The target is bacterial thymidylate kinase.

Target sequence: MQEKAPKGLFVTFEGIDGCGKTTQALLTYRHLLARGHQVKLFREPGSTAVAERIRQILLDSKLSMVDVTELLLYEAARAEITARELRPVLSRGHIVLCDRFYDSTTAYQGYGRKLDIRMVRSLHRIAVGDMVPDITFLFDIDLATAYSRRGESPDRLESQSKAFFKRVRNGFLTIARRERKRVKVIDGVQTVEDVFNDVKKILTRKLRLHESSRAT

Starting binder: EDDFEIKFLTALEKKAEKVEDKFIKNGLPPTESTLKKFIKSLMKFTPEFLKKEGKSIFKNPEFQEAFLVVAGYFFGDYEQFEKIFKEIMEE

Predicted complex (target, then binder):
């Protein structure tokens, strides 16, 4: 094979609200830093000046917006962070940890809002080109568990129906079935520590394979 | 020891979520002055399980790093937060 290995390692964290993905991203970041890795942690939407302003619009519970506007704003934030942060960090051979990426948009806007999946995927290509995560951790929880973890003041997206979140969860699982090599499903109902042990096991193996590939 | 770090990160994450929600609800732009106030508010947070330690956790470099990771993550500019945090610590 003449294609060069990816210079950096791109890791994403996905799941419905309440799945524990943010805690796991933070723990993973600390773990990798403690072991001397060059790692950066990002979140979507956000992590740049422009993308953080877009985040404020998207999460503001006082706003209503049409579904296509919502989709385009997520993709705009994604285009911004990809060009400003993700691509430069990866080109230096460093590790990117990203709390949500385009799988969230496929699940929430594609399956949840019932927007055309082919259109959504076309927008991902516009936003990020050929960039694909090397590994995606999908933290799966049942809806009852997700609702028990939800706060009292839901944001604009969190106030959607149970049917919406059922479609989102099933959308994530559909993505995982289609991309088994990239997407690793983890039982998010476990304790934080047990979930993190599952993440570490998979990530350690992936890092060994990635480092071997770079040495060749 | 890992149990304390996990408990601290989880508790700080929850507090930072609440601070961010107030920031979004109020529609305030992230000026340096506003961010400094939020960092100071987070620095006063001491979860119940740490109160009996009796030590300033912000003199421990590992907890400083954990704080910077969470604070920078929730406010979107690690470099700006690190700069402001160091200014506060030098006061």
């Amino acid at each position: 094979m003449q294609e060069k290995a990816p210079k950096g390692l791109f890791v994403t964290f996905e799941g419905i609200d309440g799945c524990g993905k943010t805690t796991q991203a933070l723990l993973t970041y600390r773990h990798l830093l403690a072991r001397g890795h060059q790692v950066k942690l990002f979140r979507e939407p956000g992590s740049t000046a422009v993308a953080e302003r877009i985040r404020q619009i998207l999460l503001d519970s006082k706003l209503s917006m049409v579904d296509v506007t919502e989709l385009l704003l997520y993709e705009a934030a994604r285009a911004e962070i990809t060009a400003r942060e993700l691509r430069p960090v990866l080109s230096r051979g460093h590790i990117v940890l990203c709390d949500r990426f385009y799988d969230s948009t496929t699940a929430y806007q594609g399956y949840g809002r019932k927007l055309d999946i082919r259109m959504v995927r076309s927008l991902h290509r516009i936003a990020v080109g050929d960039m694909v995560p090397d590994i995606t951790f999908l933290f799966d929880i049942d809806l009852a568990t997700a609702y028990s973890r939800r706060g009292e003041s839901p944001d604009r997206l969190e106030s959607q129906s149970k049917a919406f979140f059922k479609r989102v969860r099933n959308g994530f699982l559909t993505i995982a079935r289609r991309e088994r090599k990239r997407v690793k499903v983890i039982d998010g109902v476990q304790t934080v520590e047990d979930v993190f042990n599952d993440v570490k096991k998979i990530l350690t193996r992936k890092l060994r394979l990635h480092e071997s590939s770079r040495a060749t | 020891e890992d149990d304390f770090e996990i408990k601290f990160l989880t508790a700080l994450e929850k507090k930072a979520e609440k601070v961010e929600d107030k920031f979004i609800k109020n529609g305030l732009p992230p000026t340096e002055s506003t961010l400094k106030k939020f960092i100071k508010s987070l620095m006063k947070f001491t979860p119940e399980f740490l109160k009996k330690e009796g030590k300033s956790i912000f003199k421990n470099p590992e907890f400083q790093e954990a704080f910077l990771v969470v604070a920078g993550y929730f406010f979107g500019d690690y470099e700006q937060f690190e700069k402001i945090f160091k200014e506060i610590m030098e006061e």

All structures and binding changes here are computed predictions, not measurements.

How does the binder fare with glycine in place of Phe23, which has no lasting target contact, and proline in place of Lys25, which makes a backbone hydrogen bond with the target's Lys62? It is predicted to fare far worse than the starting design, and the model cannot place it reliably on the target. Both residues tend to destabilize helices, so the binder's first helix may be disrupted.

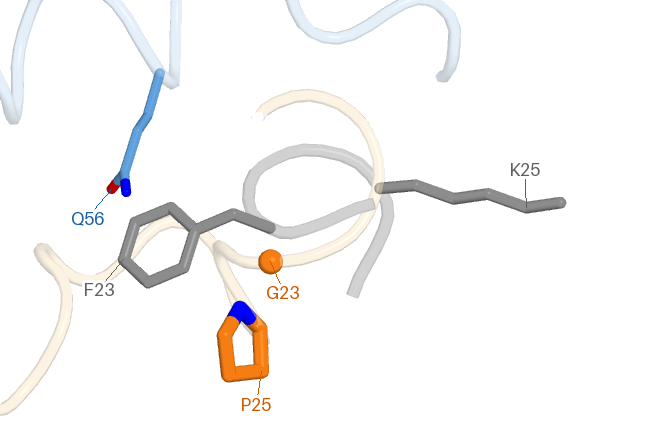
Proline at 25 and glycine at 23, overlaid on the earlier pose near Gln56, with old side chains gray, new ones orange and target residues blue. Here and below, any dashes link polar atoms that lie close in one sampled model; the text counts only contacts that most of the models share.

Is predicted binding lower or higher with threonine in place of Glu13 and histidine in place of Tyr73? Glu13 lies against the target's Thr22 and Leu26 and hydrogen-bonds to Thr23, while Tyr73, in the fourth helix, meets Thr22, Leu26, Leu41, Arg43 and Asp99.

Higher, and this becomes the running best. Thr13 gives up the Thr23 bond, and His73 leaves Thr22 but keeps a hydrogen bond to Asp99. The binder's Glu65 gains a salt bridge to the target's Arg30. Smaller side chains may let the helices settle better, though neither swap can be credited alone.

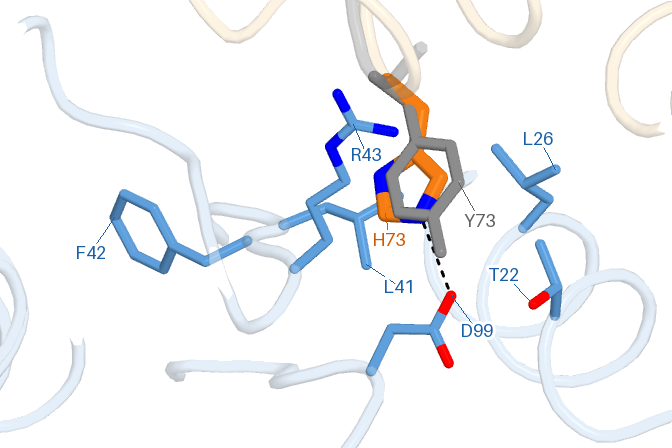
Histidine in place of Tyr73, among the target's Leu26, Leu41, Arg43 and Asp99.

How does affinity change with arginine in place of Glu5, which forms a salt bridge with the target's Arg30, and aspartate in place of Glu17, which grazes Thr22? The prediction lowers it. Arg5 only brushes Arg30, and Asp17 makes no lasting contact. Trading an attractive charge pair for a repulsive one is the likely cost.

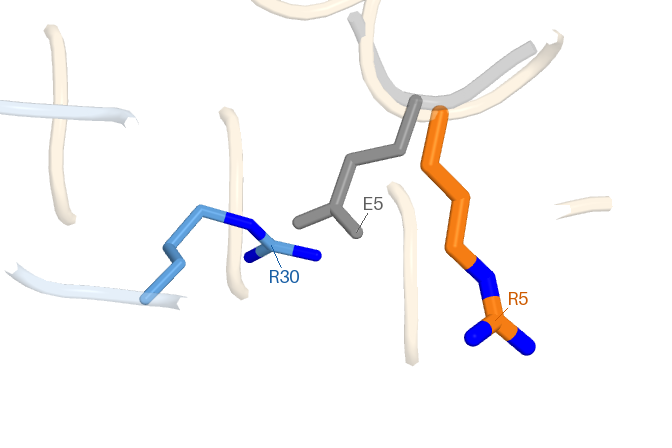
Arginine in place of Glu5, beside the target's Arg30.

What happens to affinity with lysine in place of Glu20, which forms salt bridges with the target's Arg43 and Arg55, and tryptophan in place of Phe75, a loop residue skimming Arg43 and Glu52? It is predicted to fall. Trp75 makes a backbone hydrogen bond with Arg43, but Lys20 loses the bridges and brings a positive charge close to that arginine, which probably outweighs any gain.

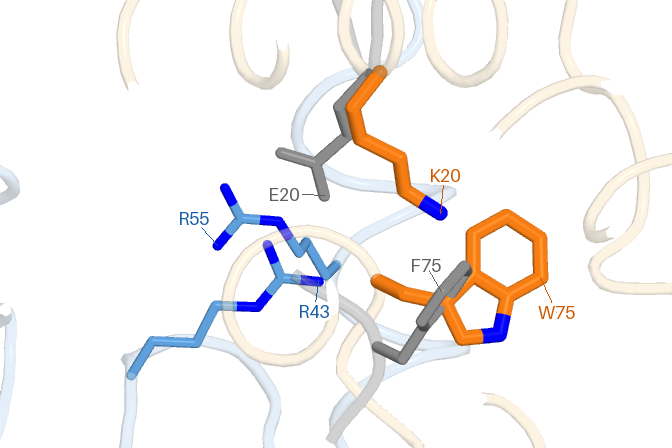
Lysine at 20 and tryptophan at 75, with the target's Arg43 and Arg55.

Is binding tighter, looser or the same with asparagine in place of Thr13, which rests on the target's Thr22 and Leu26, and serine in place of Gly72, which has no regular target partner? Looser, the model says. Asn13 keeps Leu26 and hydrogen-bonds to Thr23 but leaves Thr22, while Ser72 finds no partner. Threonine's compact, partly nonpolar shape may matter more than the added bond.

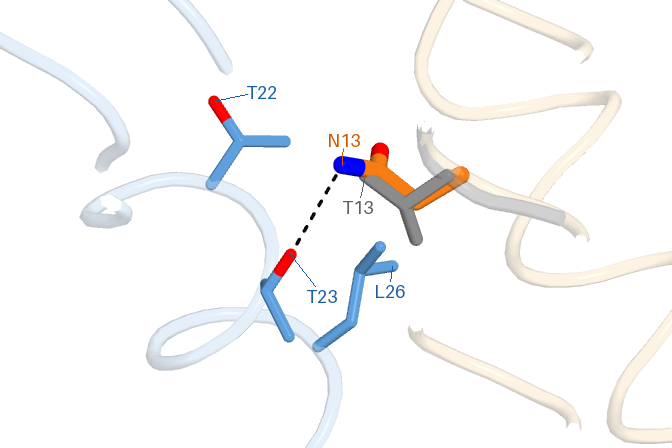
Asparagine in place of Thr13, near the target's Thr22, Thr23 and Leu26.

Is stronger binding predicted with leucine in place of Glu5, the salt-bridge partner of the target's Arg30, and glutamate in place of Thr10, which touches Thr23? No, it appears comparable, so the running best stands. Leu5 lies against Arg30, and Glu10 reaches Val192 as well as Thr23. Nonpolar contact along the arginine's long side chain may make up for the lost bridge.

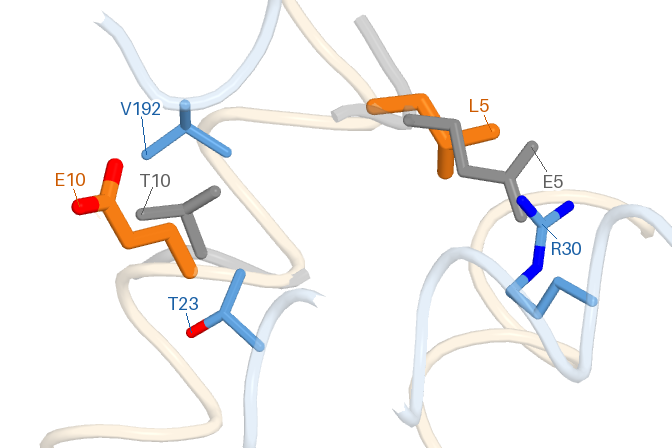
Glutamate at 10 and leucine at 5, with the target's Thr23, Arg30 and Val192.

How does the binder fare with threonine in place of Ile6, which nestles against the target's Leu27, Val192 and Glu193, and serine in place of Phe74, which touches Thr22 and makes a backbone hydrogen bond with Arg43? Worse than the running best, by prediction. Thr6 retains only Val192, and Ser74 only the backbone bond. Both swaps remove hydrophobic bulk, probably leaving the surfaces less well filled.

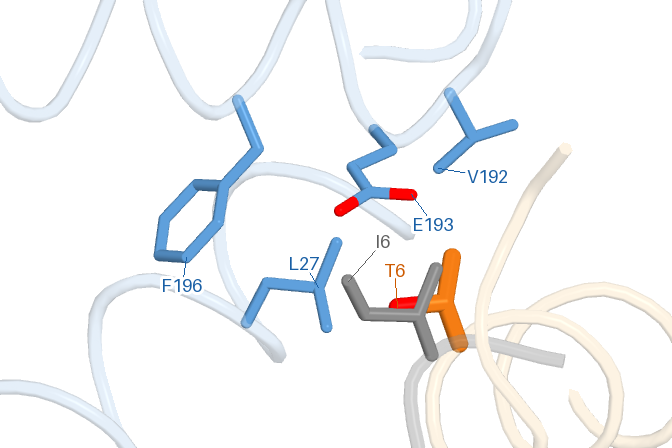
Threonine in place of Ile6, facing the target's Leu27, Val192, Glu193 and Phe196.

Is computed binding lower or higher with asparagine in place of Glu5 and lysine in place of Ala66, which respectively pair with and graze the target's Arg30? Much lower. Asn5 loses contact, Lys66 only skims Arg30, and the binder's Val69 slips off it too. Removing a negative charge while adding a positive one plausibly makes this arginine a poor neighbor.

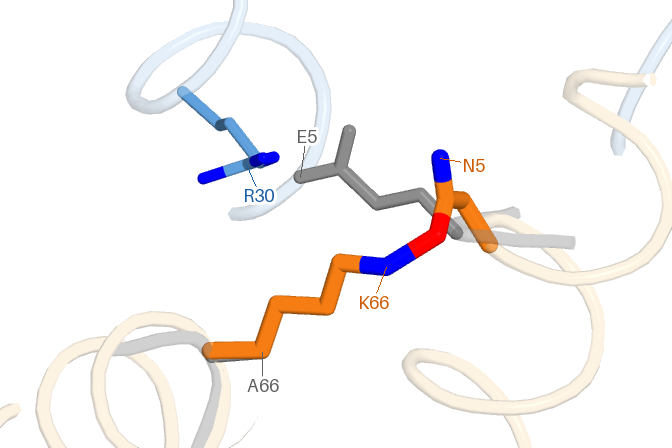
Asparagine at 5 and lysine at 66, around the target's Arg30.

How does affinity change with aspartate in place of Glu5, bridged to the target's Arg30, and leucine in place of Ile6, seated on Leu27, Val192 and Glu193? The prediction leaves it about unchanged, and neither swap is kept. Asp5 preserves the salt bridge and Leu6 the same neighbors, suggesting that chemical character matters more here than exact shape.

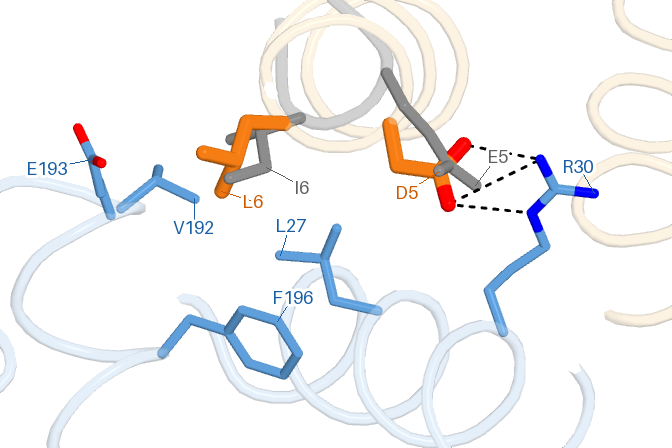
Leucine at 6 and aspartate at 5, with the target's Leu27, Arg30, Val192 and Glu193.

What happens to affinity with asparagine in place of Thr13, which contacts the target's Thr22 and Leu26, and aspartate in place of Glu20, the partner of Arg43 and Arg55? It drops in the model. Asn13 again exchanges Thr22 for a bond to Thr23. Asp20 keeps its charge but loses both arginines, probably because it is too short. Either swap could be responsible.

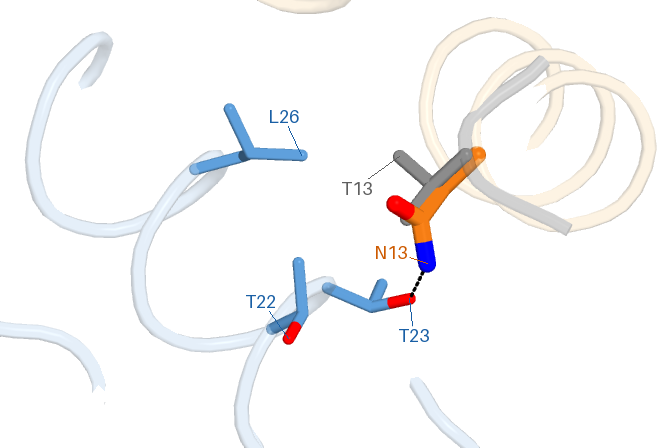
Asparagine in place of Thr13, beside the target's Thr22, Thr23 and Leu26.

Is binding tighter, looser or the same with tryptophan in place of Glu65, which bridges to the target's Arg30, and threonine in place of Phe74, which meets Thr22 and Arg43? Much looser, by prediction. Trp65 leans on Arg30 without a salt bridge, and Val69 of the binder loses that arginine. Thr74 keeps the backbone bond to Arg43 but leaves Thr22. Crowding at Arg30 and the missing phenyl ring may both contribute.

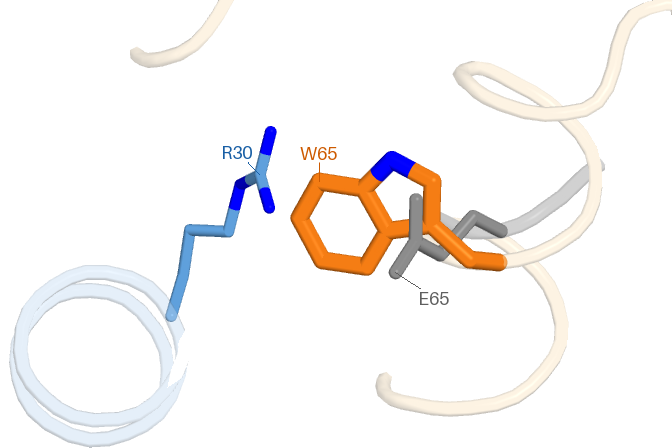
Tryptophan in place of Glu65, next to the target's Arg30.

Is stronger binding predicted with tyrosine in place of the binder's Pro30, a loop residue brushing the target's Gln56, and tyrosine in place of Phe74, which contacts Thr22 and Arg43? No, it appears weaker. Tyr30 settles against Glu52 and Gln56, and Tyr74 keeps the old partners, though the binder's Val69 loses the target's Arg30. These contacts do not readily explain the decline.

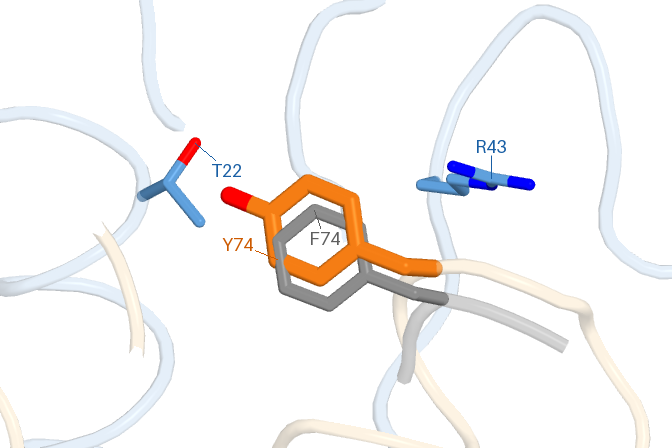
Tyrosine in place of Phe74, with the target's Thr22 and Arg43.

How does the binder fare with valine in place of His73, which touches the target's Leu26, Leu41 and Arg43 and hydrogen-bonds to Asp99, and arginine in place of Phe75, which skims Arg43 and Glu52? It is predicted to fare worse. Val73 stays with Leu41 and Arg43 but loses Leu26 and Asp99, while Arg75 makes only glancing contacts. Valine's inability to offer Asp99 a side-chain hydrogen bond is a likely factor.

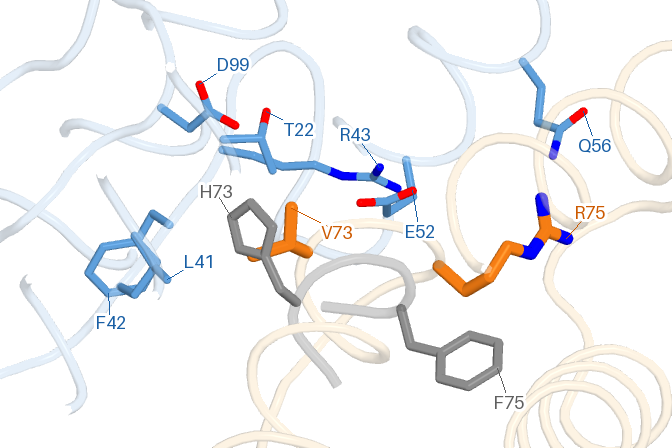
Valine at 73 and arginine at 75, near the target's Leu41, Arg43, Glu52 and Asp99.

Is predicted binding lower or higher with valine in place of Leu9, which lies on the target's Leu27 and Arg30, and glutamine in place of the binder's Asn26, which makes a backbone hydrogen bond with Lys62? Higher, and both swaps join the running best. Val9 keeps Leu27, and Gln26 only grazes Lys62. The binder's Glu5 now lies against Arg30, while Glu65 loses its bridge. With contacts mostly lost, the reason for the gain is unclear.

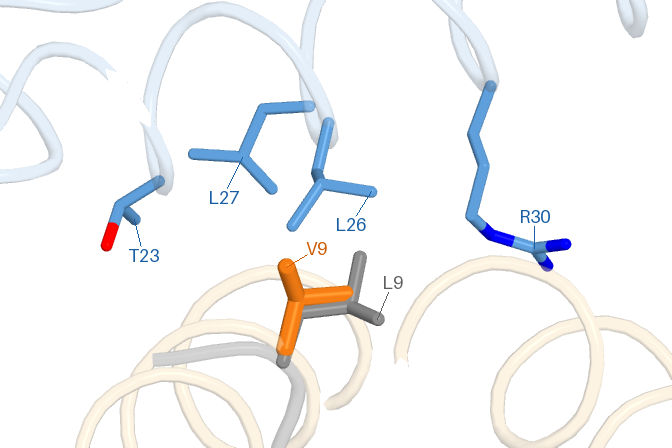
Valine in place of Leu9, among the target's Thr23, Leu26, Leu27 and Arg30.

How does affinity change with leucine in place of Ile24, which touches the target's Leu59, and leucine in place of Val70, which touches Leu26? The prediction lowers it sharply. Both leucines keep those partners, but the binder's Thr13 loses Leu26 and its Val69 loses Arg30. The altered branching or extra bulk may push neighboring residues out of position.

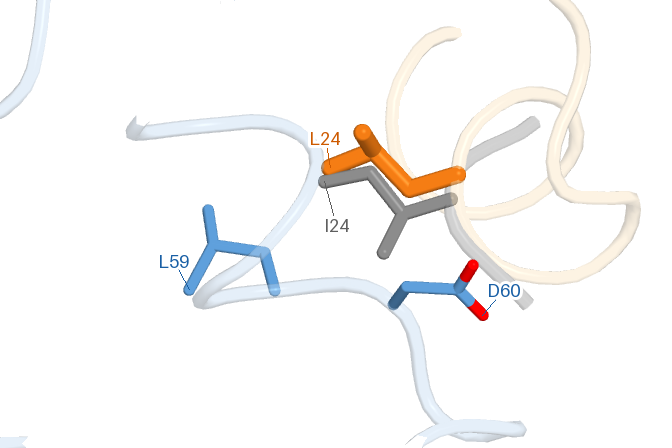
Leucine in place of Ile24, by the target's Leu59 and Asp60.

What happens to affinity with tyrosine in place of His73, which sits among the target's Leu26, Leu41, Arg43 and Asp99, and tyrosine in place of Phe74, which meets Thr22 and Arg43? It is predicted to fall. Tyr73 adds Thr22 and still bonds to Asp99, but lacks the backbone bond to Arg43 that His73 makes in the running best. Tyr74 keeps the old contacts. The larger side chains may fit less comfortably, although this round cannot separate them.

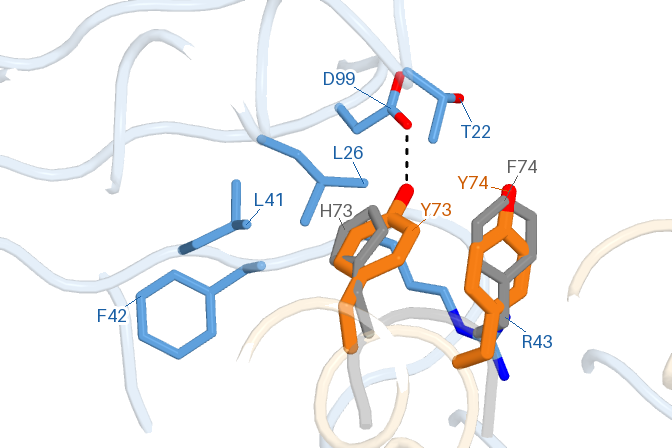
Tyrosines at 73 and 74, with the target's Thr22, Leu26, Leu41, Arg43 and Asp99.

Is binding tighter, looser or the same with lysine in place of Asp21, which has no lasting target contact, and leucine in place of Ala66, which rests against the target's Arg30? Tighter, the model says, and both swaps are kept. Lys21 forms a salt bridge with Glu158, and Leu66 lies along Arg30. The binder's Glu1 also gains a bridge to Lys200, and Lys25 a backbone bond to Lys62. New charge pairs and fuller nonpolar contact may share the credit.

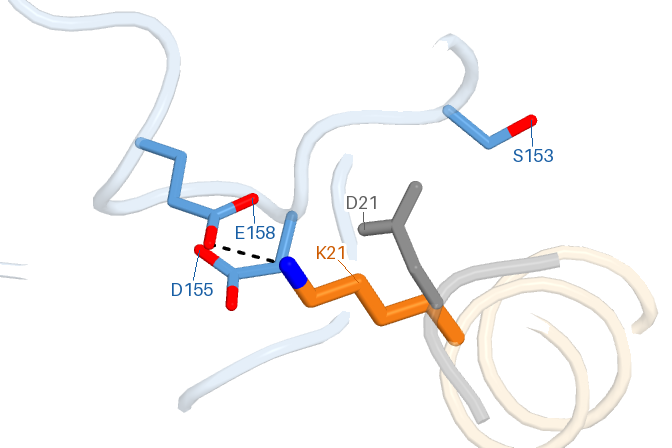
Lysine in place of Asp21, near the target's Ser153, Asp155 and Glu158.

That design is the best overall, with Val9, Thr13, Lys21, Gln26, Leu66 and His73. It is predicted to bind far better than the start, with a confidently modelled interface.

Final binder: EDDFEIKFVTALTKKAEKVEKKFIKQGLPPTESTLKKFIKSLMKFTPEFLKKEGKSIFKNPEFQELFLVVAGHFFGDYEQFEKIFKEIMEE

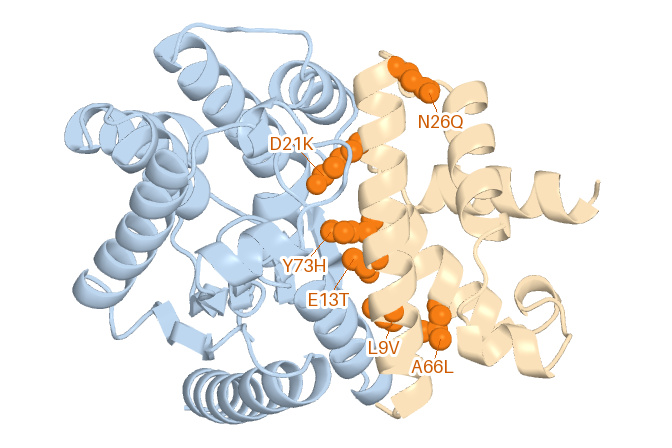
The final complex, with the target pale blue, the binder pale orange and side chains that differ from the start as orange spheres.

What does this target want from a binder? The predictions favor close packing on its Thr22, Leu26, Leu27 and Val192, supplied by isoleucine or leucine at binder position 6 and compact residues such as Val9, Thr13 and Val70. The target's Arg30 suits an acid or leucine at 5, with nonpolar Leu66 and Val69 alongside. Glutamate at 20 reaches the target's Arg43 and Arg55, lysine at 21 pairs with Glu158, and Ile24 covers Leu59. Histidine at 73 bonds to Asp99, with phenylalanine best retained at 74.

Because the swaps come in pairs, individual preferences remain inferences. The predictions argue against positive charges facing the target's arginines, helix breakers in the first helix, asparagine at 13, a shorter acid at 20, small polar residues at 6 and 74, tryptophan at 65, and leucines at 24 and 70 together.